Scientist: The target is a cytoplasmic protein from Alcaligenaceae, possibly a single domain of it: MPVYRLIIKRDGRLIGHFESTAASALDDSRDIAARLPAKDGYQLSLLVADGERRLLESTPQGIRLLASENVFVSTPEGLLGGLDRHPSPQ

The starting nanobody, numbered sequentially along its chain, is: EVQLQASGGGLVQAGGSLRLSCAASRSLSSFIFMGWYRQAPGKQRELVASIIDSGSTFYPDSVKGRFAISRDNAENTVYLQMNSLKPEDTAVYYCNTFTSRAREFWGQGTQVTVSS

The two are predicted to dock like this:
């Protein structure tokens, strides 16, 4: 299952995030987003990680794993429910 | 690599219906998101329907109650049923998917024209 991370900001300030690998994670992210509307100053970004980046070191004793971390990318505008996620016509 | 083929557009009178199809080159189970977007001349592309892997759907207010997205896993096809069509629904319609591997793919557009 992909790892989902929902970034939560309010009035430009980072509040925190919700992160999940559960089977329901995408639905849960959409439910949370519906309860934190833009009219109340919330800005939400849904990210997904498909893999990890590994930092390796070559030593005289061989290869050593230094770090492993998820690589998060942005999801399409419509994935988070789409209510007002498309750009406003200007 | 995912190929999406959208079809089913055409000319229809106001109040009429159309069903768009988006055939995928792989199983729909590999998609976490499938969506229909439209773009009228001089306007930005906008989402009009989506379905996620759980089967949950979303529609903006402009089409809610008139449009319905569905899928047929056996045929690897996503549908957009459009009812009670209005001239303002005139646009090129695109299907789109986002896979479990975090990759986004778009189909070719299919023109929908609604005459008054």
């Amino acid at each position: 299952m992909p790892v989902y991370r929902l970034i939560i900001k309010r009035d430009g300030r980072l509040i925190g995030h919700f992160e999940s690998t559960a089977a329901s994670a995408l639905d849960d992210s959409r439910d949370i987003a519906a309860r934190l509307p833009a009219k109340d100053g919330y800005q939400l970004s849904l990210l997904v990680a498909d893999g990890e980046r590994r930092l390796l070191e070559s030593t005289p004793q061989g290869i050593r794993l230094l770090a492993s971390e998820n690589v998060f990318v942005s999801t399409p505008e419509g994935l988070l429910g789409g209510l007002d996620r498309h750009p406003s016509p200007q | 690599e995912v190929q999406l083929q959208a079809s089913g557009g055409g000319l229809v009178q106001a109040g009429g219906s159309l069903r768009l199809s988006c055939a995928a080159s792989r199983s729909l189970s590999s998609f976490i998101f499938m969506g229909w977007y439209r773009q009228a001349p001089g306007k930005q592309r906008e989402l009009v329907a989506s379905i996620i892997d759980s089967g949950s759907t979303f529609y903006p207010d402009s089409v809610k109650g008139r449009f319905a997205i569905s899928r047929d896993n056996a045929e690897n096809t996503v549908y957009l049923q459009m009812n009670s069509l209005k001239p303002e629904d005139t646009a090129v319609y695109y299907c789109n998917t986002f896979t479990s591997r975090a990759r986004e793919f778009w189909g070719q557009g299919t023109q929908v024209t609604v005459s008054s």

Colleague: The structures and outcomes here are all computed predictions, with no binding measurements behind them.

Scientist: Does F33I, in CDR1, improve complementarity with the target?

Colleague: No, predicted binding worsens. An aromatic ring gives way to a smaller, branched side chain, but neither design is placed reliably on the target, so contacts cannot explain the loss.

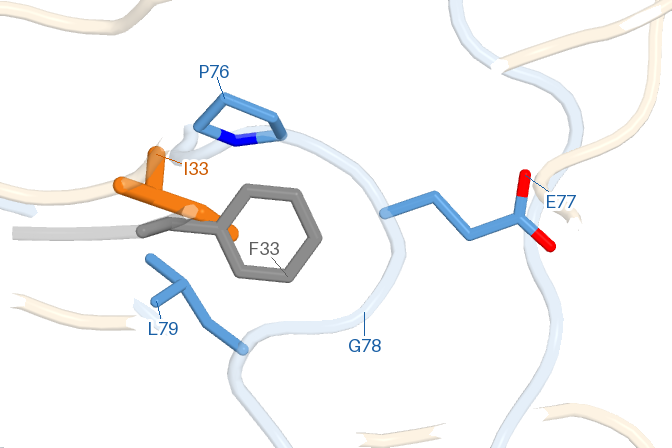
F33I beside target P76, G78 and L79, with the old side chain gray, the new one orange and target residues blue. Here and below, any dashes link polar atoms that lie close in one sampled model; the text goes by what most predictions agree on, which may be fewer bonds.

Scientist: Can you tell me whether I32Y, next door, damages the interface?

Colleague: Yes, binding likely suffers. Tyrosine adds bulk and a hydroxyl, though with the pose still uncertain I cannot say what either meets.

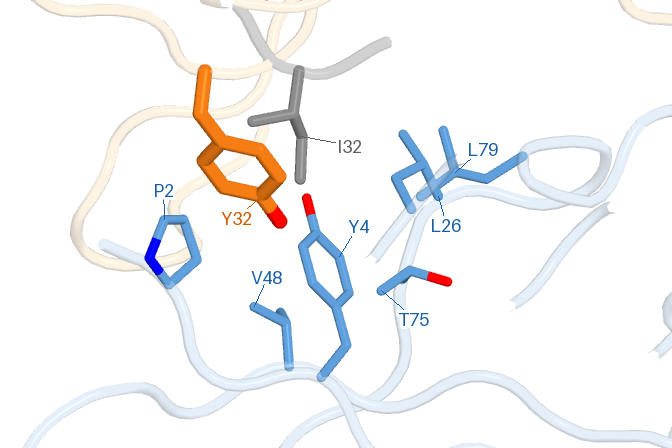
I32Y with target Y4, L26 and V48.

Scientist: What is the net effect of A102I, in CDR3?

Colleague: A predicted net loss. Isoleucine is bulkier and more restrictive for a loop, but there is no dependable pose to interpret. The starting design remains the parent.

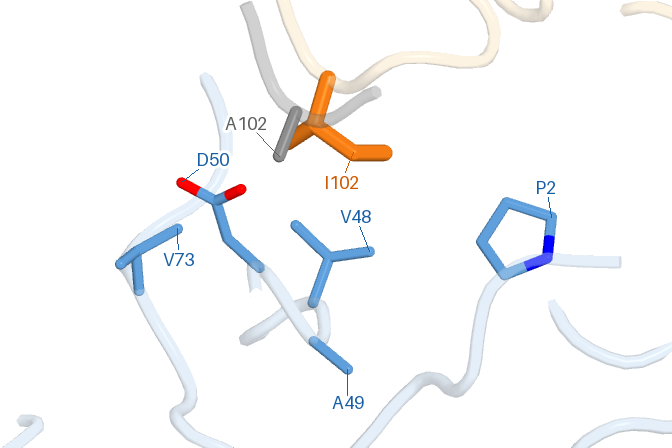
A102I with target V48, A49 and D50.

Scientist: Suppose I introduce F58E in CDR2. What happens to binding?

Colleague: It is predicted to increase, and a credible pose emerges. The glutamate lies against target G81 and L83 and hydrogen-bonds to the backbone of G82. Glycine leaves the backbone accessible, which plausibly suits a polar partner better than a phenyl ring. This becomes the parent.

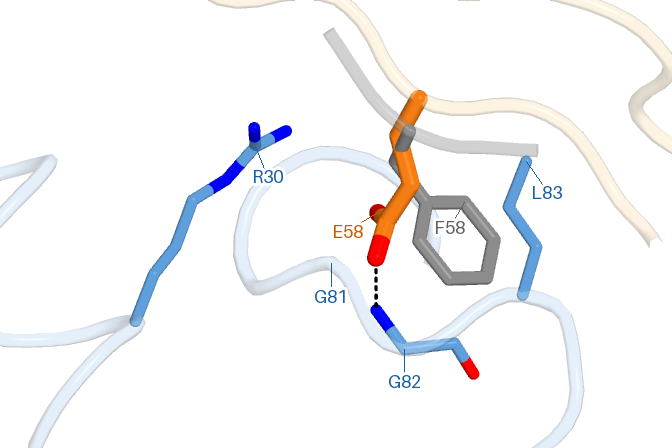
F58E with target R30, G81, G82 and L83.

Scientist: Is the F98I variant a stronger binder than that parent?

Colleague: No, it is predicted to be far weaker. In CDR3, F98 nestles against target V48, T75, P76 and L79. With isoleucine the pose becomes uncertain, suggesting that this largely nonpolar patch needs the ring's broad surface.

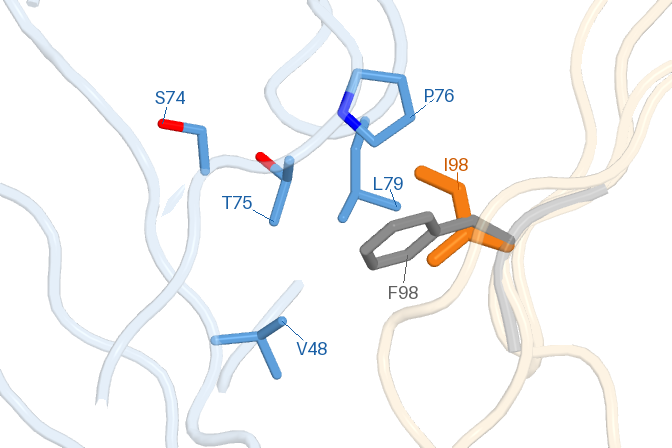
F98I laid onto the parent's pose, with target V48, T75, P76 and L79.

Scientist: Is A102L favourable or unfavourable?

Colleague: Neither; it looks neutral in the prediction. Alanine touches target D50, and leucine also reaches V48 and V73. Binder L47 gains target G78, but binder I32, E58 and F98 lose their packing with target Y4, L83 and T75, respectively. The trade seems even, so the parent stays.

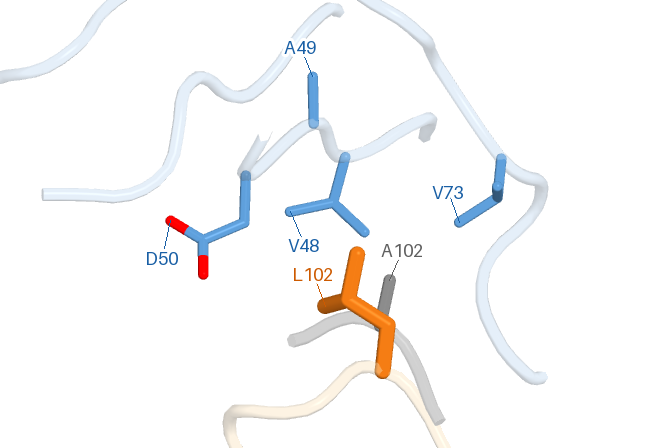
A102L with target V48, D50 and V73.

Scientist: Does Y59I, in CDR2, improve the fit?

Colleague: No, predicted binding is essentially unchanged. The tyrosine only grazes target L83 and D84, and isoleucine makes no lasting contact. Binder L47 and E58 also slip off target L83, apparently at little cost. We keep the parent.

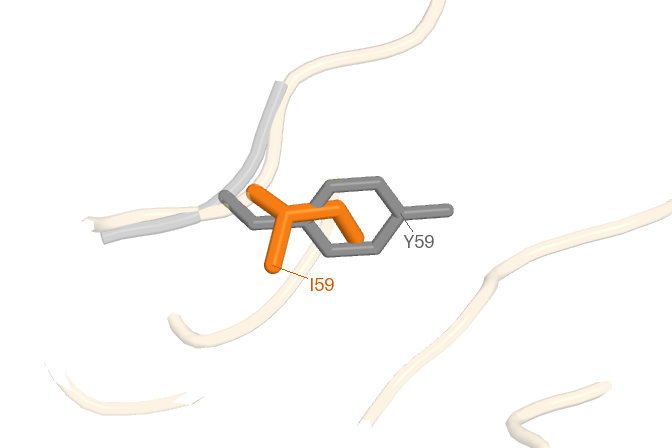
Y59I with the parent laid onto the new pose, and no target residue close enough to draw.

Scientist: Would I32F harm the interface?

Colleague: Yes, binding likely suffers badly. Binder I32 rests against target Y4, whereas phenylalanine leaves no reliable pose. Both are hydrophobic, so size or shape is the probable problem.

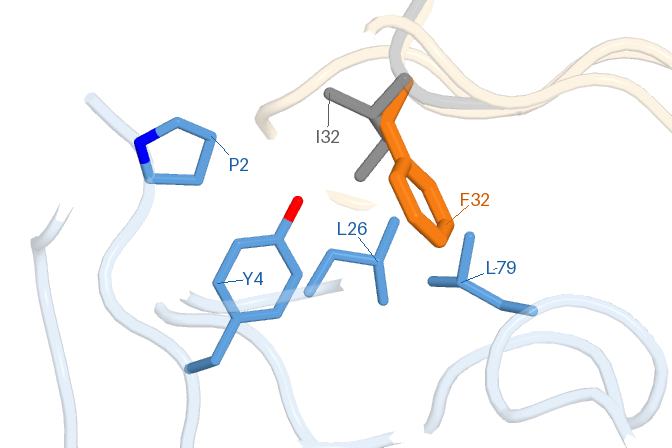
I32F laid onto the parent's pose, with target Y4, L26 and L79.

Scientist: What is the net effect of I52R, in CDR2?

Colleague: None is predicted. Isoleucine packs against target L26 and R30; arginine instead forms a salt bridge with D27, while sitting near the like charge of R30. Binder S54 and S56 lose their hydrogen bonds to D27, and binder I32 leaves target Y4. New packing by binder L47 and A102 may help balance this. The parent stands.

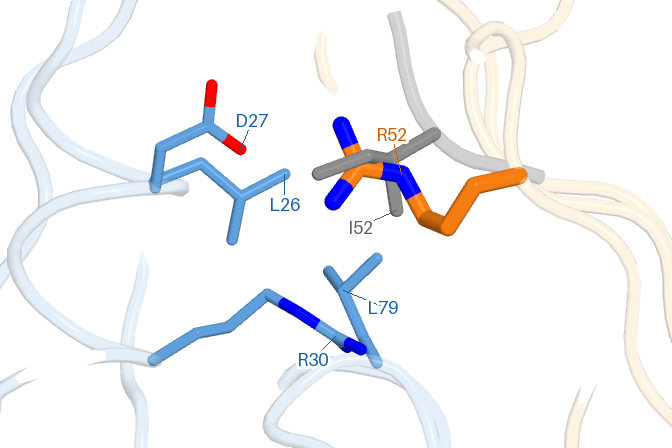
I52R with target L26, D27 and R30.

Scientist: If I put S100K into CDR3, what happens?

Colleague: Predicted binding increases. Serine brushes target P2, and lysine only brushes P2 and D50. The clearer difference is next door: binder R101 gains a salt bridge with target D50 as binder A102 loses contact with it. The benefit may therefore be indirect, with positive charge favoured near this aspartate. The parent now carries F58E and S100K.

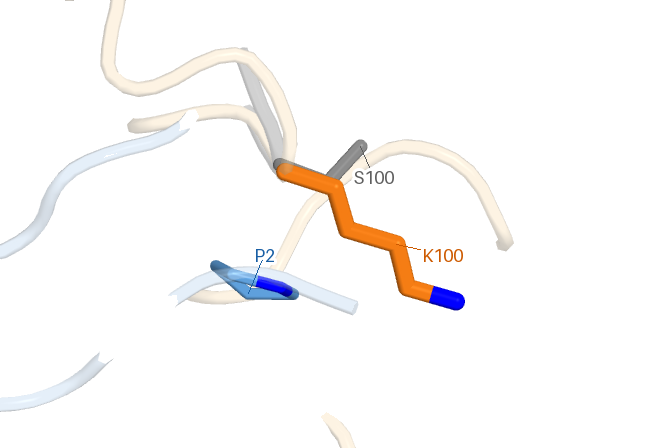
S100K with target P2.

Scientist: Is S56F, in CDR2, stronger than the new parent?

Colleague: No, weaker by prediction. Either side chain just skims target R30, so the ring adds little. Meanwhile binder S54 loses its hydrogen bond to target D27, and binder I32 and I52 lose target Y4 and L26. Serine may help position the loop.

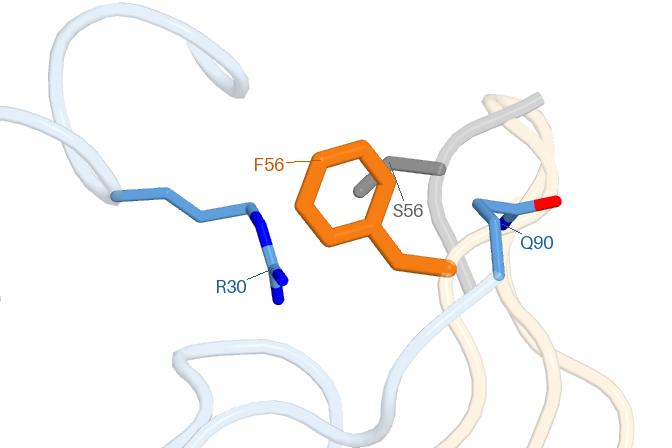
S56F with target R30 and Q90.

Scientist: Would you call I32R favourable or unfavourable?

Colleague: Strongly unfavourable, as modelled. The side chain trades target Y4 for P2, and binder R101 loses its salt bridge with target D50. Binder S50 gains a hydrogen bond to target R30 and binder A102 regains D50, but these do not appear to compensate. Arginine may simply be too long here.

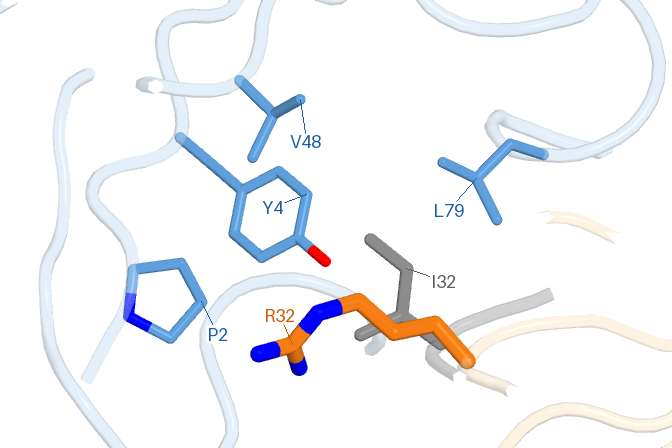
I32R with target P2, Y4 and V48.

Scientist: Does S54K, in CDR2, improve complementarity?

Colleague: No, computed binding worsens. Serine hydrogen-bonds to target D27, while lysine lies against it and forms a salt bridge. However, binder I52 shifts from target L26 to L79, and binder I32 loses target Y4. The charge pair seems to cost more in packing than it returns.

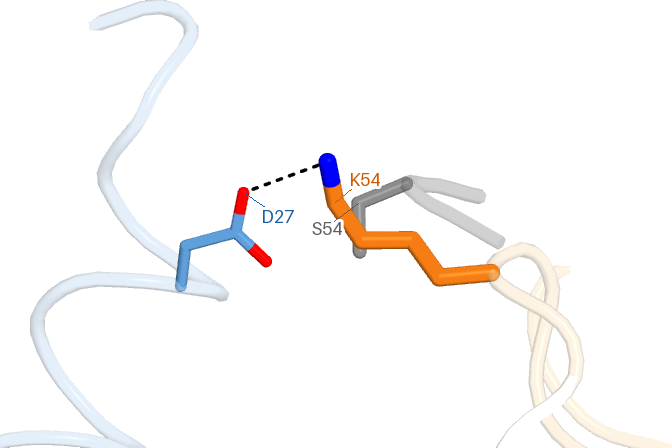
S54K with target D27.

Scientist: Can you say whether I32W damages the interface?

Colleague: Yes, binding likely suffers heavily. The isoleucine's contact with target Y4 gives way to an uncertain pose. Tyrosine, phenylalanine, arginine and tryptophan are all larger and all fare worse, which suggests limited room.

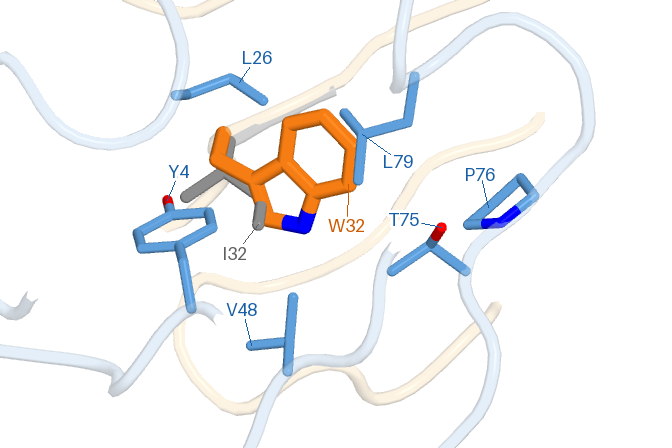
I32W laid onto the parent's pose, with target Y4, L26 and V48.

Scientist: What is the net effect of Y59N?

Colleague: A large predicted gain. Tyrosine grazes target L83, and asparagine grazes L83 and D84, which hardly explains it. Since isoleucine was neutral, removing the ring is probably not enough; a small polar residue may suit the loop. Y59N joins F58E and S100K in the parent.

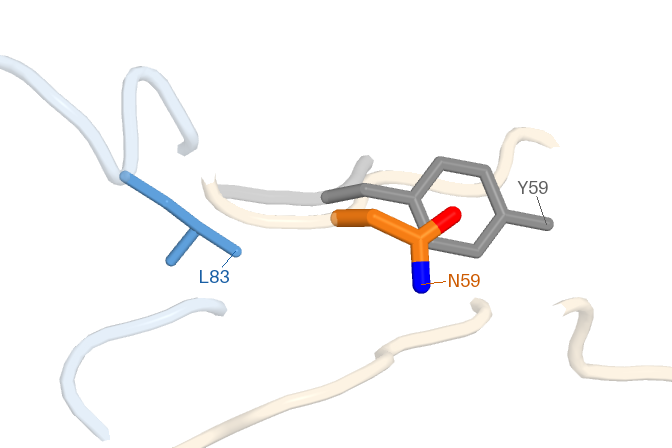
Y59N with target L83.

Scientist: Say I introduce S56A. What happens to binding?

Colleague: It is expected to decrease. The serine's faint contact with target R30 disappears, and binder I32 and K100 lose target V48 and P2. As with phenylalanine here, binder S54 loses its hydrogen bond to target D27, hinting that the hydroxyl at 56 supports the loop.

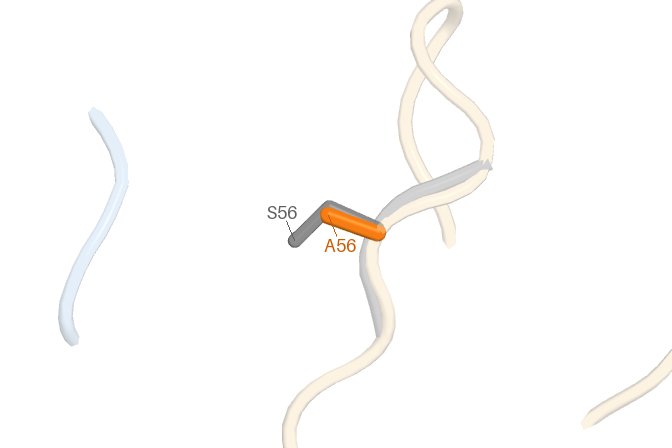
S56A with the parent laid onto the new pose, and no target residue close enough to draw.

Scientist: Is the reversion E58F stronger than the parent?

Colleague: No, far weaker in the prediction. Here the glutamate forms a salt bridge with target R30, packs along G81 to L83, and hydrogen-bonds to the backbone of G82 and L83. Phenylalanine keeps only the packing with the glycines. Binder L47 and P60 also lose target L83, and binder I32 loses V48. The carboxylate appears to anchor this region.

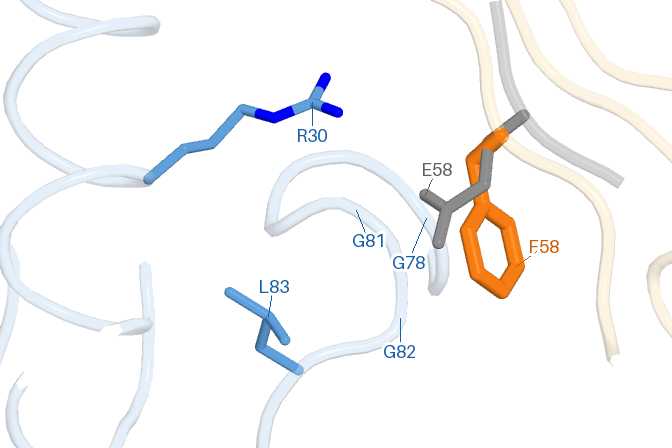
E58F with target R30, G81, G82 and L83.

Scientist: Is A102S favourable or unfavourable?

Colleague: Very unfavourable, as predicted. Alanine now sits against target V48 and A49, whereas serine contacts D50. Binder I32, F33 and F98 lose target V48, P76 and V73, respectively, although binder S56 gains a hydrogen bond to target D27. A hydroxyl may suit this spot poorly. Hydrophobicity alone is not the answer, though: in earlier parents, leucine was neutral and isoleucine worse.

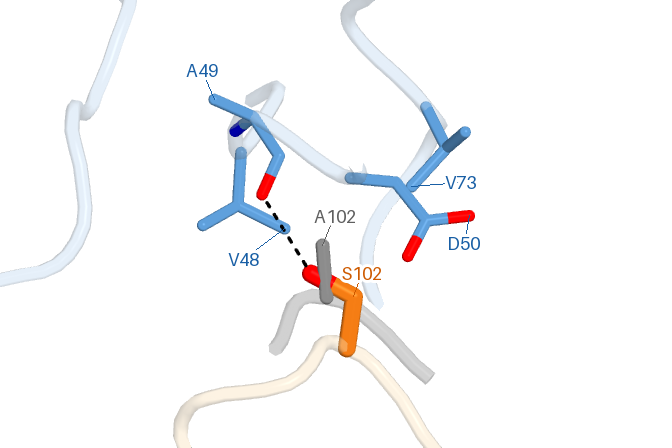
A102S with target V48, A49 and D50.

Scientist: Which design is best overall, and what does this target want?

Colleague: The best carries F58E, Y59N and S100K: EVQLQASGGGLVQAGGSLRLSCAASRSLSSFIFMGWYRQAPGKQRELVASIIDSGSTENPDSVKGRFAISRDNAENTVYLQMNSLKPEDTAVYYCNTFTKRAREFWGQGTQVTVSS

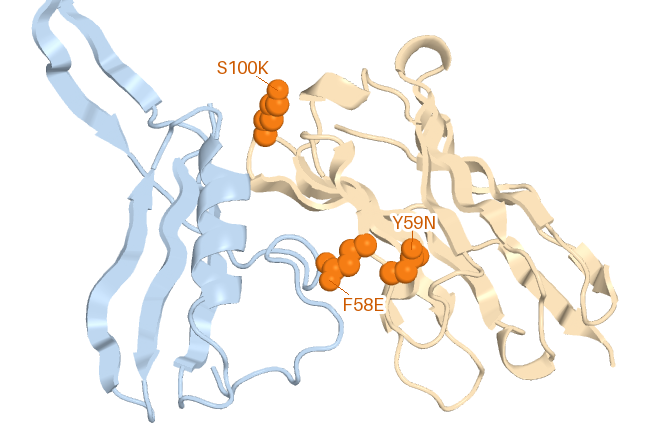
The whole final complex, with the target pale blue, the binder pale orange and the changed side chains as orange spheres.

Colleague: Its predicted binding is far better than the starting design's, though confidence in the interface is only moderate.

The predictions favour a closely fitted hydrophobic centre: binder F98 against target V48, V73, T75 and P76; binder F33 against P76, G78 and L79; and compact binder I32 against Y4 and V48. Binder A102 suits target V48 and A49, while binder I52 meets L26 and R30.

Around that centre, they favour an acidic residue at binder 58 for target R30 and the G82 and L83 backbone, with binder L47 and P60 flanking L83. They also favour binder K100 beside R101, which pairs with target D50, and small polar residues at binder 54, 56 and 59, with S54 bonding to target D27.

They argue against enlarging binder 32, swapping the rings at 33 or 98 for isoleucine, or putting serine at 102. Salt bridges to target D27 bring no predicted gain in these designs, where they displace existing contacts.